A minibinder against mitochondrial ribosomal protein bL17m

The target was bL17m, a protein of the large subunit of the mitochondrial ribosome, from the fungal group Pezizomycotina. The sequence used may represent only one domain.

Target sequence: MAGAHVKYRHLSRSSAHRQALLRNLVTSLIKNETIHTTYPKAKEAQRLAEKLITLSKRDTETARRSAQGILYTPDQLLPKLFGEIRERYANRPGGYTRVLRTEPKDQYSQAPSAILELVDGPKDMRFAMTAATVARDREQKTESTDLTKKNMDKVTRFRKDGMRAFEDMVASLRDMKFTAGAINPKEWKKLDR

The site combined several target helices with neighboring strands and loops, and presented both nonpolar and charged side chains. The binder was a 63-residue protein with three helices.

Starting binder sequence: DLLELLSSNLSPESKEKFKVMVRKAIQEYKKENEDLDEESIEKYYQQMAIVFYFYFKQLDKEE

This is the structural model for those sequences.
Amino acid sequence: MAGAHVKYRHLSRSSAHRQALLRNLVTSLIKNETIHTTYPKAKEAQRLAEKLITLSKRDTETARRSAQGILYTPDQLLPKLFGEIRERYANRPGGYTRVLRTEPKDQYSQAPSAILELVDGPKDMRFAMTAATVARDREQKTESTDLTKKNMDKVTRFRKDGMRAFEDMVASLRDMKFTAGAINPKEWKKLDR
Amino acid sequence: DLLELLSSNLSPESKEKFKVMVRKAIQEYKKENEDLDEESIEKYYQQMAIVFYFYFKQLDKEE
């Protein structure tokens, strides 16, 4: 057992560097609602972010100080965390974040990349995808699949005014689709003007 | 390639999310609709890519 105490101290320094990395990722997530990183880092940051949001739902000084210890820019982000974010998740028991696997950033890296995002936020990709799918189903007068119906429930259940917000998104995407459907593919480059 | 063409007109953040969103939509479409012909898949791809492109263009304007 000689040297085990010294190895723990090296692991503690490595743990401190890991904590700094995770704090940076979580700070960016709260600020921007979405981040792109490696899949292992996204999963680790997800755990810390879930803890942080759980803390935001408590009305105690201890919870507030713990949140301040996690965020690197607490003056900027504590108002958002204890205001908008807390309100968003007040009635959600858990699952405040989503990890979406993407293609690796570096073709020489074996570590897969991922997007980590806040659920029910303004940049929630599942909400927009589900709304677009429903818009297409209605245009084609076909019944939505069981998966689509399940996703509709998921993206509306805990969102404030969930079904109304969903129907507004469906209508918005339908209107975009009608405009786009009138433009042939050769004219798509003009859409930037 | 339509995906690359459209994505080149989006912000760097939106470009990556747009590609993920289109690919996932196609993957889910294929999973739920066995025995699709190539024409059906291509039509779906074009429809969803265009809708998602405008969605991300709108998000880029609001930023």

In the starting model, binder helix 2 ran from the target's strand residues Thr34, His36 and Ile115 across Met125 and Met129. Helix 3 lay against target Ala128, Ala132 and the stretch from Met169 to Ala180, while helix 1 reached target Trp188.

Every structure here was predicted, and every binding outcome was inferred from those predictions, never measured. Each step applied mutations to the baseline, meaning the best design up to that point.

1. Binder Glu13 was changed to Arg, Glu32 to Pro and Lys57 to Arg. Predicted binding was far weaker. Glu13 had formed a salt bridge with target Lys123, and arginine put a like charge beside that lysine. Glu32 had rested against target Thr145 and Leu147, whereas proline only grazed Thr145. Arg57 made a marginal contact with target Leu191. Charge repulsion and a proline within a helix were both plausible costs. The baseline stood.

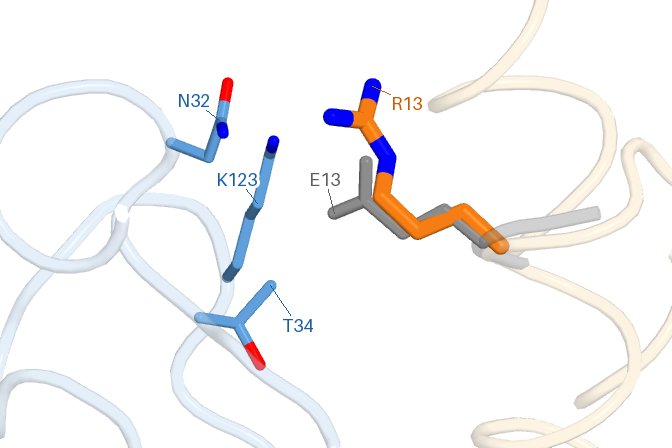
Glu13 to Arg near target Thr34 and Lys123, with the old side chain gray, the new one orange and target residues blue. These views use one predicted model apiece and draw its polar contacts as dashes; the description keeps to bonds found in a majority of the models.

2. Binder Arg23 to Gly was combined with Tyr55 to Glu. The variant came out far behind in the prediction and was dropped. It could not be placed reliably on the target, so only the old contacts offered clues. Arg23 had just brushed target Glu103, but Tyr55 had lain against target Ala128, Met169 and Leu173. A carboxylate would probably suit that nonpolar patch poorly, and glycine may also have loosened helix 2.

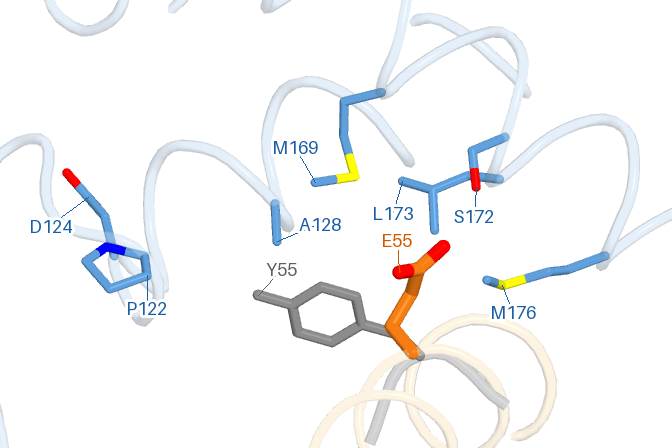
Tyr55 to Glu, laid onto the earlier pose, with target Ala128, Met169 and Leu173.

3. Binder Lys17 became Ser, Glu32 became Thr and Val51 became Glu. Predicted affinity was much lower, and the baseline was kept. No dependable binding arrangement emerged. Lys17 had stretched across target Thr34, Ile115 and Met125, a surface that serine is too short to cover. Val51 had sat against target Leu173 and Lys177, where a charge might be costly to bury. Thr32 also shortened the side chain facing target Thr145 and Leu147.

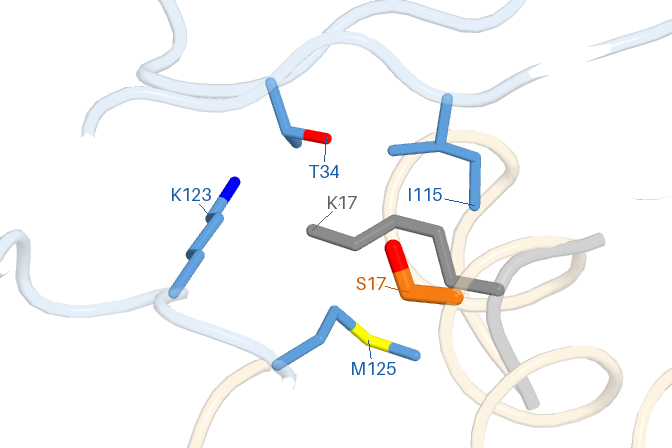
Lys17 to Ser, with target Thr34, Ile115 and Met125.

4. The mutations were binder Val20 to Thr, Lys24 to Arg and Tyr29 to His. This design fell far behind in the prediction and was set aside. Its position on the target was uncertain. Val20 had contacted target Thr102 and Met125, Lys24 had contacted Met129, and Tyr29 had skimmed Arg136. Threonine may have brought an unsatisfied hydroxyl into a nonpolar contact, but the old contacts did not readily explain so large a loss from such conservative changes.

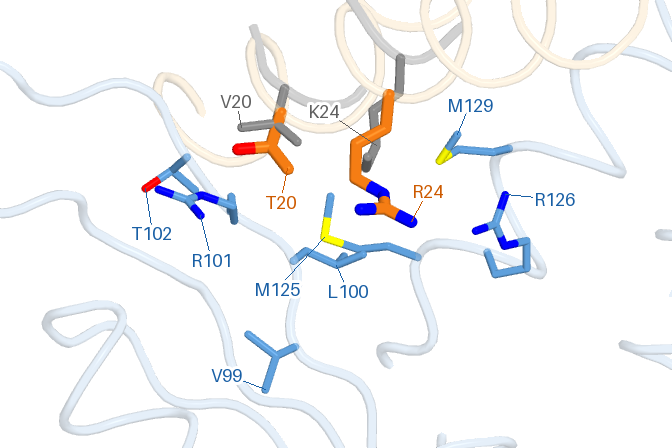
Val20 to Thr and Lys24 to Arg, with target Thr102, Met125 and Met129.

5. Binder Leu2 was replaced by Phe, Lys17 by Arg and Glu32 by Gly. Predicted binding was much weaker, leaving the baseline in place. The model gave no trustworthy complex. Leu2 had leaned on target Trp188, and phenylalanine may have fitted there differently. Arginine kept the charge at position 17 but offered a broader polar tip to target Thr34, Ile115 and Met125. Glycine removed the side chain that had met target Thr145 and Leu147. The effects could not be separated.

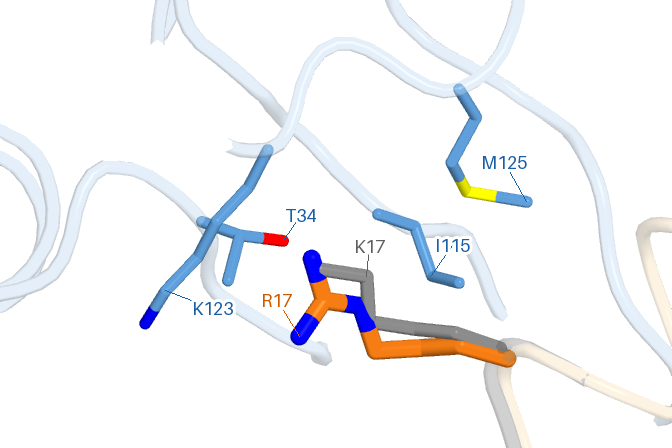
Lys17 to Arg, laid onto the earlier pose, with target Thr34, Ile115 and Met125.

6. This step made binder Gln47 to Glu, Phe52 to Ile and Glu63 to Gln. Predicted affinity was far lower, and none was retained. The binding geometry was left unresolved. Gln47 had hydrogen-bonded to target Arg136 and touched Lys177, so an acid there was not an obvious liability. Likelier costs were the loss of the Phe52 ring from target Met129 and Ala132, and of the charge with which Glu63 had paired with target Lys123.

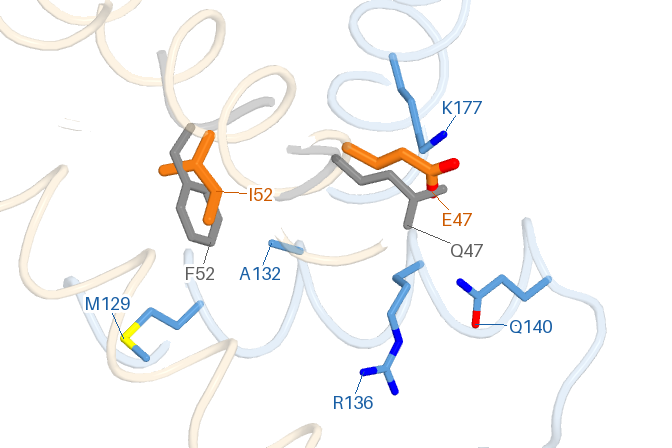
Gln47 to Glu and Phe52 to Ile, with target Met129, Ala132, Arg136 and Lys177.

7. Binder Ala25 went to Asn, Val51 to Ala and Phe52 to Glu. The result came out far behind in the prediction and was discarded. The binder adopted a different pose. Ala51 lay by target Lys123 and Met125, away from the Leu173 and Lys177 that valine had met. Glu52 formed a salt bridge with Lys123, while Asn25 had no persistent contact. Removing nonpolar bulk from helix 3 probably undid the original fit, and the new ion pair did not compensate.

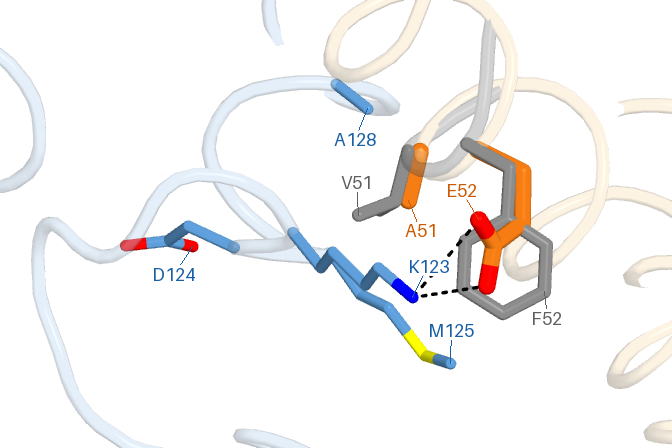
Val51 to Ala and Phe52 to Glu, with the old binder laid onto the new pose beside target Lys123 and Met125.

8. Binder Glu16 was changed to Ile, Lys17 to Tyr and Lys43 to Asp. Predicted binding was stronger, and this design became the baseline. Tyr17 kept the lysine's contacts with target Thr34, Ile115 and Met125, extended them to Ile35 and His36, and hydrogen-bonded to the backbone of Thr34 and His36. A ring with a hydroxyl seemed well matched to a nonpolar surface bordered by exposed backbone. Ile16 stayed against His36. Asp43 formed a salt bridge with target Arg136, where lysine had made no lasting contact. Elsewhere, binder Lys24 gained a hydrogen bond to the target Arg101 backbone, and Gln47 gained one to target Lys177. The credit belonged to the three mutations jointly.

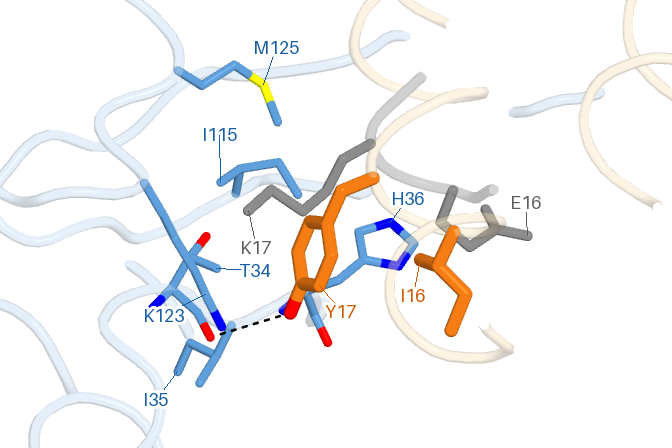
Lys17 to Tyr and Glu16 to Ile, with target Thr34, Ile35, His36, Ile115 and Met125.

9. Binder Asp1 to Ser was paired with Phe52 to Ile. Predicted affinity was much lower, so the baseline remained. Neither residue at position 1 engaged the target consistently. Ile52 failed to hold the ring's contacts with target Met129 and Ala132, and binder Tyr55 lost target Leu173. Gln47 gained a hydrogen bond to target Gln140, to little avail. Position 52 was the likelier cause, suggesting that a nonpolar side chain there also needed sufficient reach.

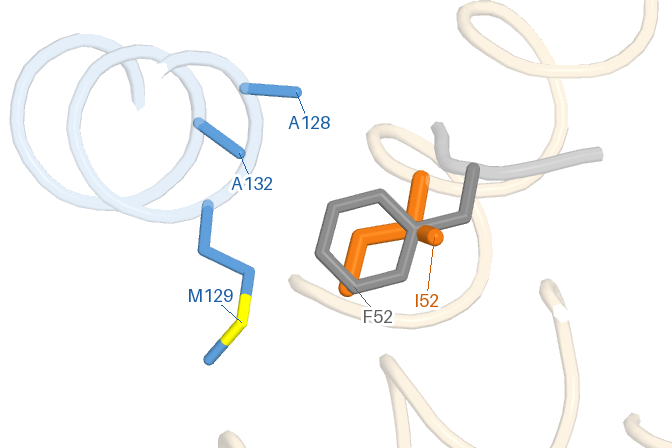
Phe52 to Ile, with target Ala128, Met129 and Ala132.

10. Binder Glu32 became Tyr and Tyr55 became Arg. The pair came out far behind in the prediction and went no further. No convincing placement was found. In the baseline, Glu32 had hydrogen-bonded to target Thr145 and touched Leu147. Arg55, like glutamate earlier, would have brought a charge to target Ala128, Met169 and Leu173, although the change at position 32 may have contributed too.

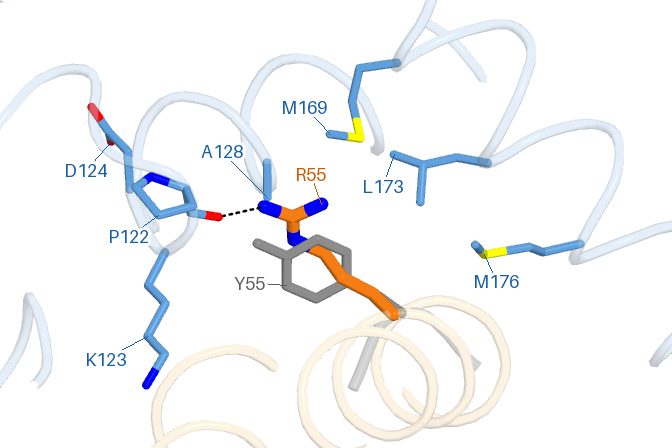
Tyr55 to Arg, with target Ala128, Met169 and Leu173.

11. Binder Leu6 was mutated to Glu, Phe52 to Ile and Tyr55 to Trp. Predicted binding was far weaker, and the baseline held. The modelled complex was unreliable. Leu6 had made only a glancing contact with target Trp188. Tryptophan might have been too large for the patch under Tyr55, but Ile52 had already appeared in other much poorer variants, so the step said little about tryptophan itself.

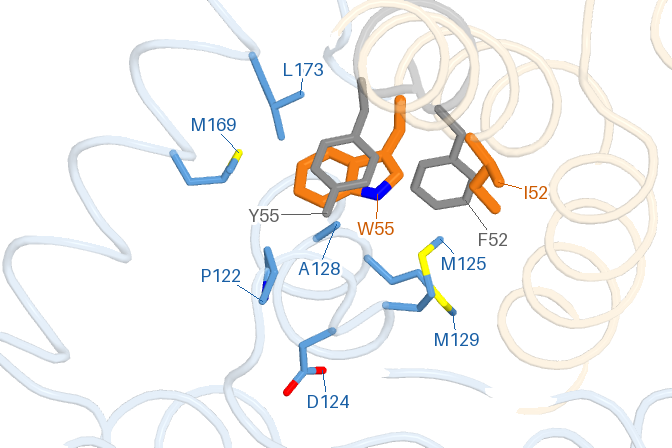
Tyr55 to Trp and Phe52 to Ile, with target Ala128, Met129, Met169 and Leu173.

12. Binder Lys24 was changed to Ile and Ile26 to Val. Predicted affinity was essentially unchanged, and the mutations were not adopted. Ile24 gave up the hydrogen bond to the target Arg101 backbone, kept Met129, and settled against Leu100 and Thr102. Binder Gln27 gained a hydrogen bond to the target Glu103 backbone, and position 26 stayed out of the interface. The gains apparently balanced the loss.

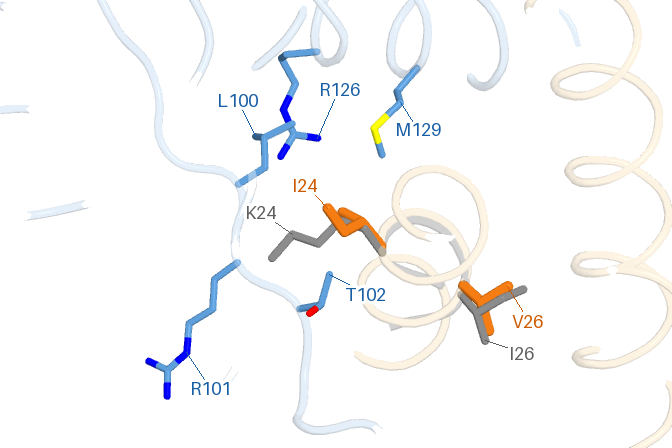
Lys24 to Ile and Ile26 to Val, with target Leu100, Arg101, Thr102 and Met129.

13. The changes were binder Glu28 to Ile and Glu63 to Asp. Predicted binding was much weaker, and both were rejected. Ile28 lost the salt bridge to target Arg126 and scarcely reached Met129. Asp63 lost what had become only a faint contact with target Lys123. Binder Tyr17 also slipped off target His36 and Met125. The broken ion pair was the most evident cost, and it may have helped to position helix 2.

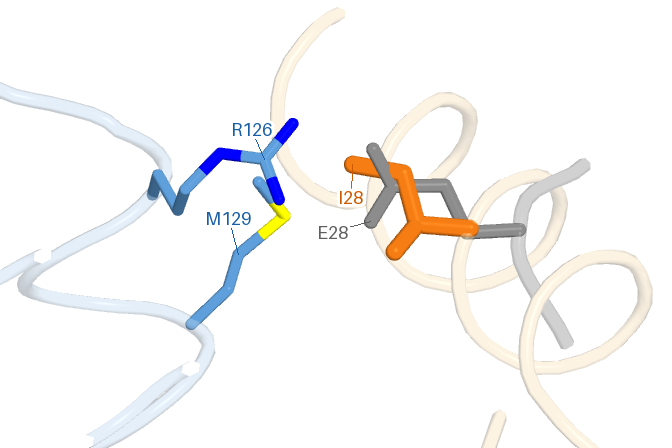
Glu28 to Ile, with target Arg126 and Met129.

14. Binder Ala25 to Leu was combined with Gln47 to Asp. This variant came out ahead in the prediction and became the baseline. Leucine lay against target Met129, which alanine had hardly reached. Asp47 exchanged hydrogen bonds to target Arg136 and Lys177 for a salt bridge with Lys177. The surroundings shifted too: binder Leu5 met target Lys189, Tyr29 met Arg136, and Tyr17 gained a hydrogen bond to Thr34. Binder Tyr17, Glu32 and Phe52 lost their packing with target His36, Leu147 and Met129, respectively. Fuller coverage of the methionine and the new charge pair could each have helped.

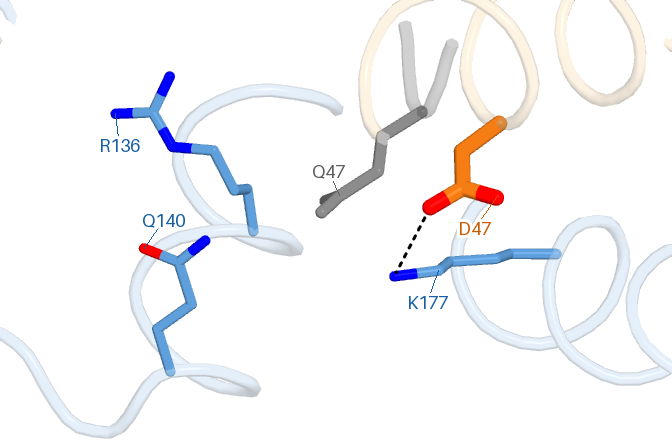
Gln47 to Asp, with target Arg136, Gln140 and Lys177.

15. Binder Met48 went to Val and Phe54 to Leu. The variant finished about level in the prediction, and the baseline was retained. Met48 had only grazed target Ala132, so valine gave up little by losing touch. Leu54 preserved the contact with target Met176, suggesting that an aromatic ring was dispensable there.

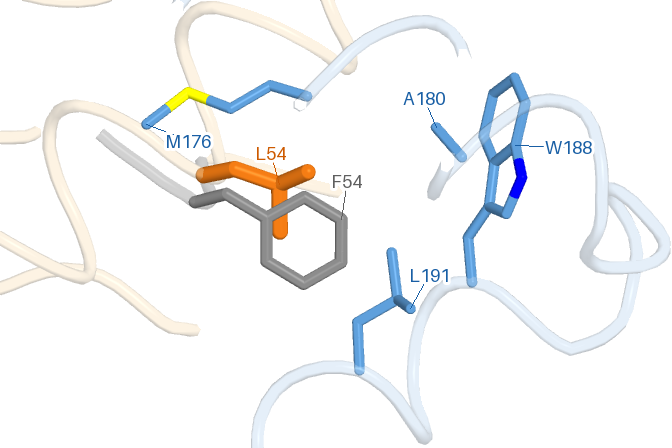
Phe54 to Leu, with target Met176, Ala180 and Trp188.

16. Binder Leu5 became Phe and Leu25 became Glu. Predicted affinity was lower, and the baseline stayed. Phe5 contacted target Trp188 in place of Lys189. Glu25 still touched target Met129 and added a hydrogen bond to Thr133. However, binder Tyr29 lost its contact with target Arg136, and Glu32 lost its salt bridge to that residue. Asp47 moved against Arg136, and Tyr17 traded a hydrogen bond to target Thr34 for contacts with His36. A charge beside Met129 or the rearrangement around Arg136 may have outweighed the gains.

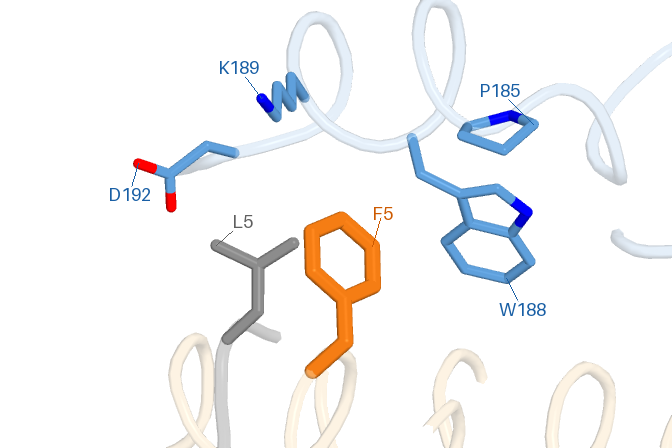
Leu5 to Phe, with target Trp188 and Lys189.

The best design was that of step 14, which carried Glu16 to Ile, Lys17 to Tyr, Ala25 to Leu, Lys43 to Asp and Gln47 to Asp. Its predicted binding was stronger than that of the starting design, and its interface was modelled with confidence.

Final binder sequence: DLLELLSSNLSPESKIYFKVMVRKLIQEYKKENEDLDEESIEDYYQDMAIVFYFYFKQLDKEE

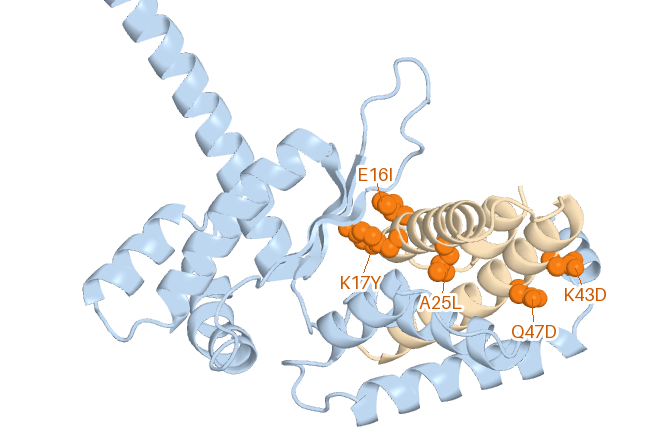
The final complex, with the target pale blue, the binder pale orange and side chains that differ from the start shown as orange spheres.

The predictions favored a nonpolar center flanked by matched charges, although mutations always came in groups and single positions could only be judged by inference. On binder helix 2, they favored Tyr17 against target Thr34, Ile115 and Met125, with Ile16 beside His36. Nonpolar Val20, Met21 and Leu25 covered the surface around target Met125 and Met129. On helix 3, they favored keeping Val51, Phe52 and Tyr55 over target Ala128, Ala132, Met169 and Leu173. Binder positions 24, 48 and 54 were more forgiving, tolerating Ile, Val and Leu, respectively.

At the rim, the predictions favored acids facing the target's basic residues: binder Glu13 with Lys123, Glu28 with Arg126, Glu32 with Arg136 and Asp47 with Lys177. Asp43 was carried along, but its salt bridge was not among the final contacts. The changes to avoid, on this computed evidence, were charges at binder positions 51, 52 and 55, a smaller side chain at 52, a positive charge facing target Lys123, and removal of the glutamates at 28 and 32.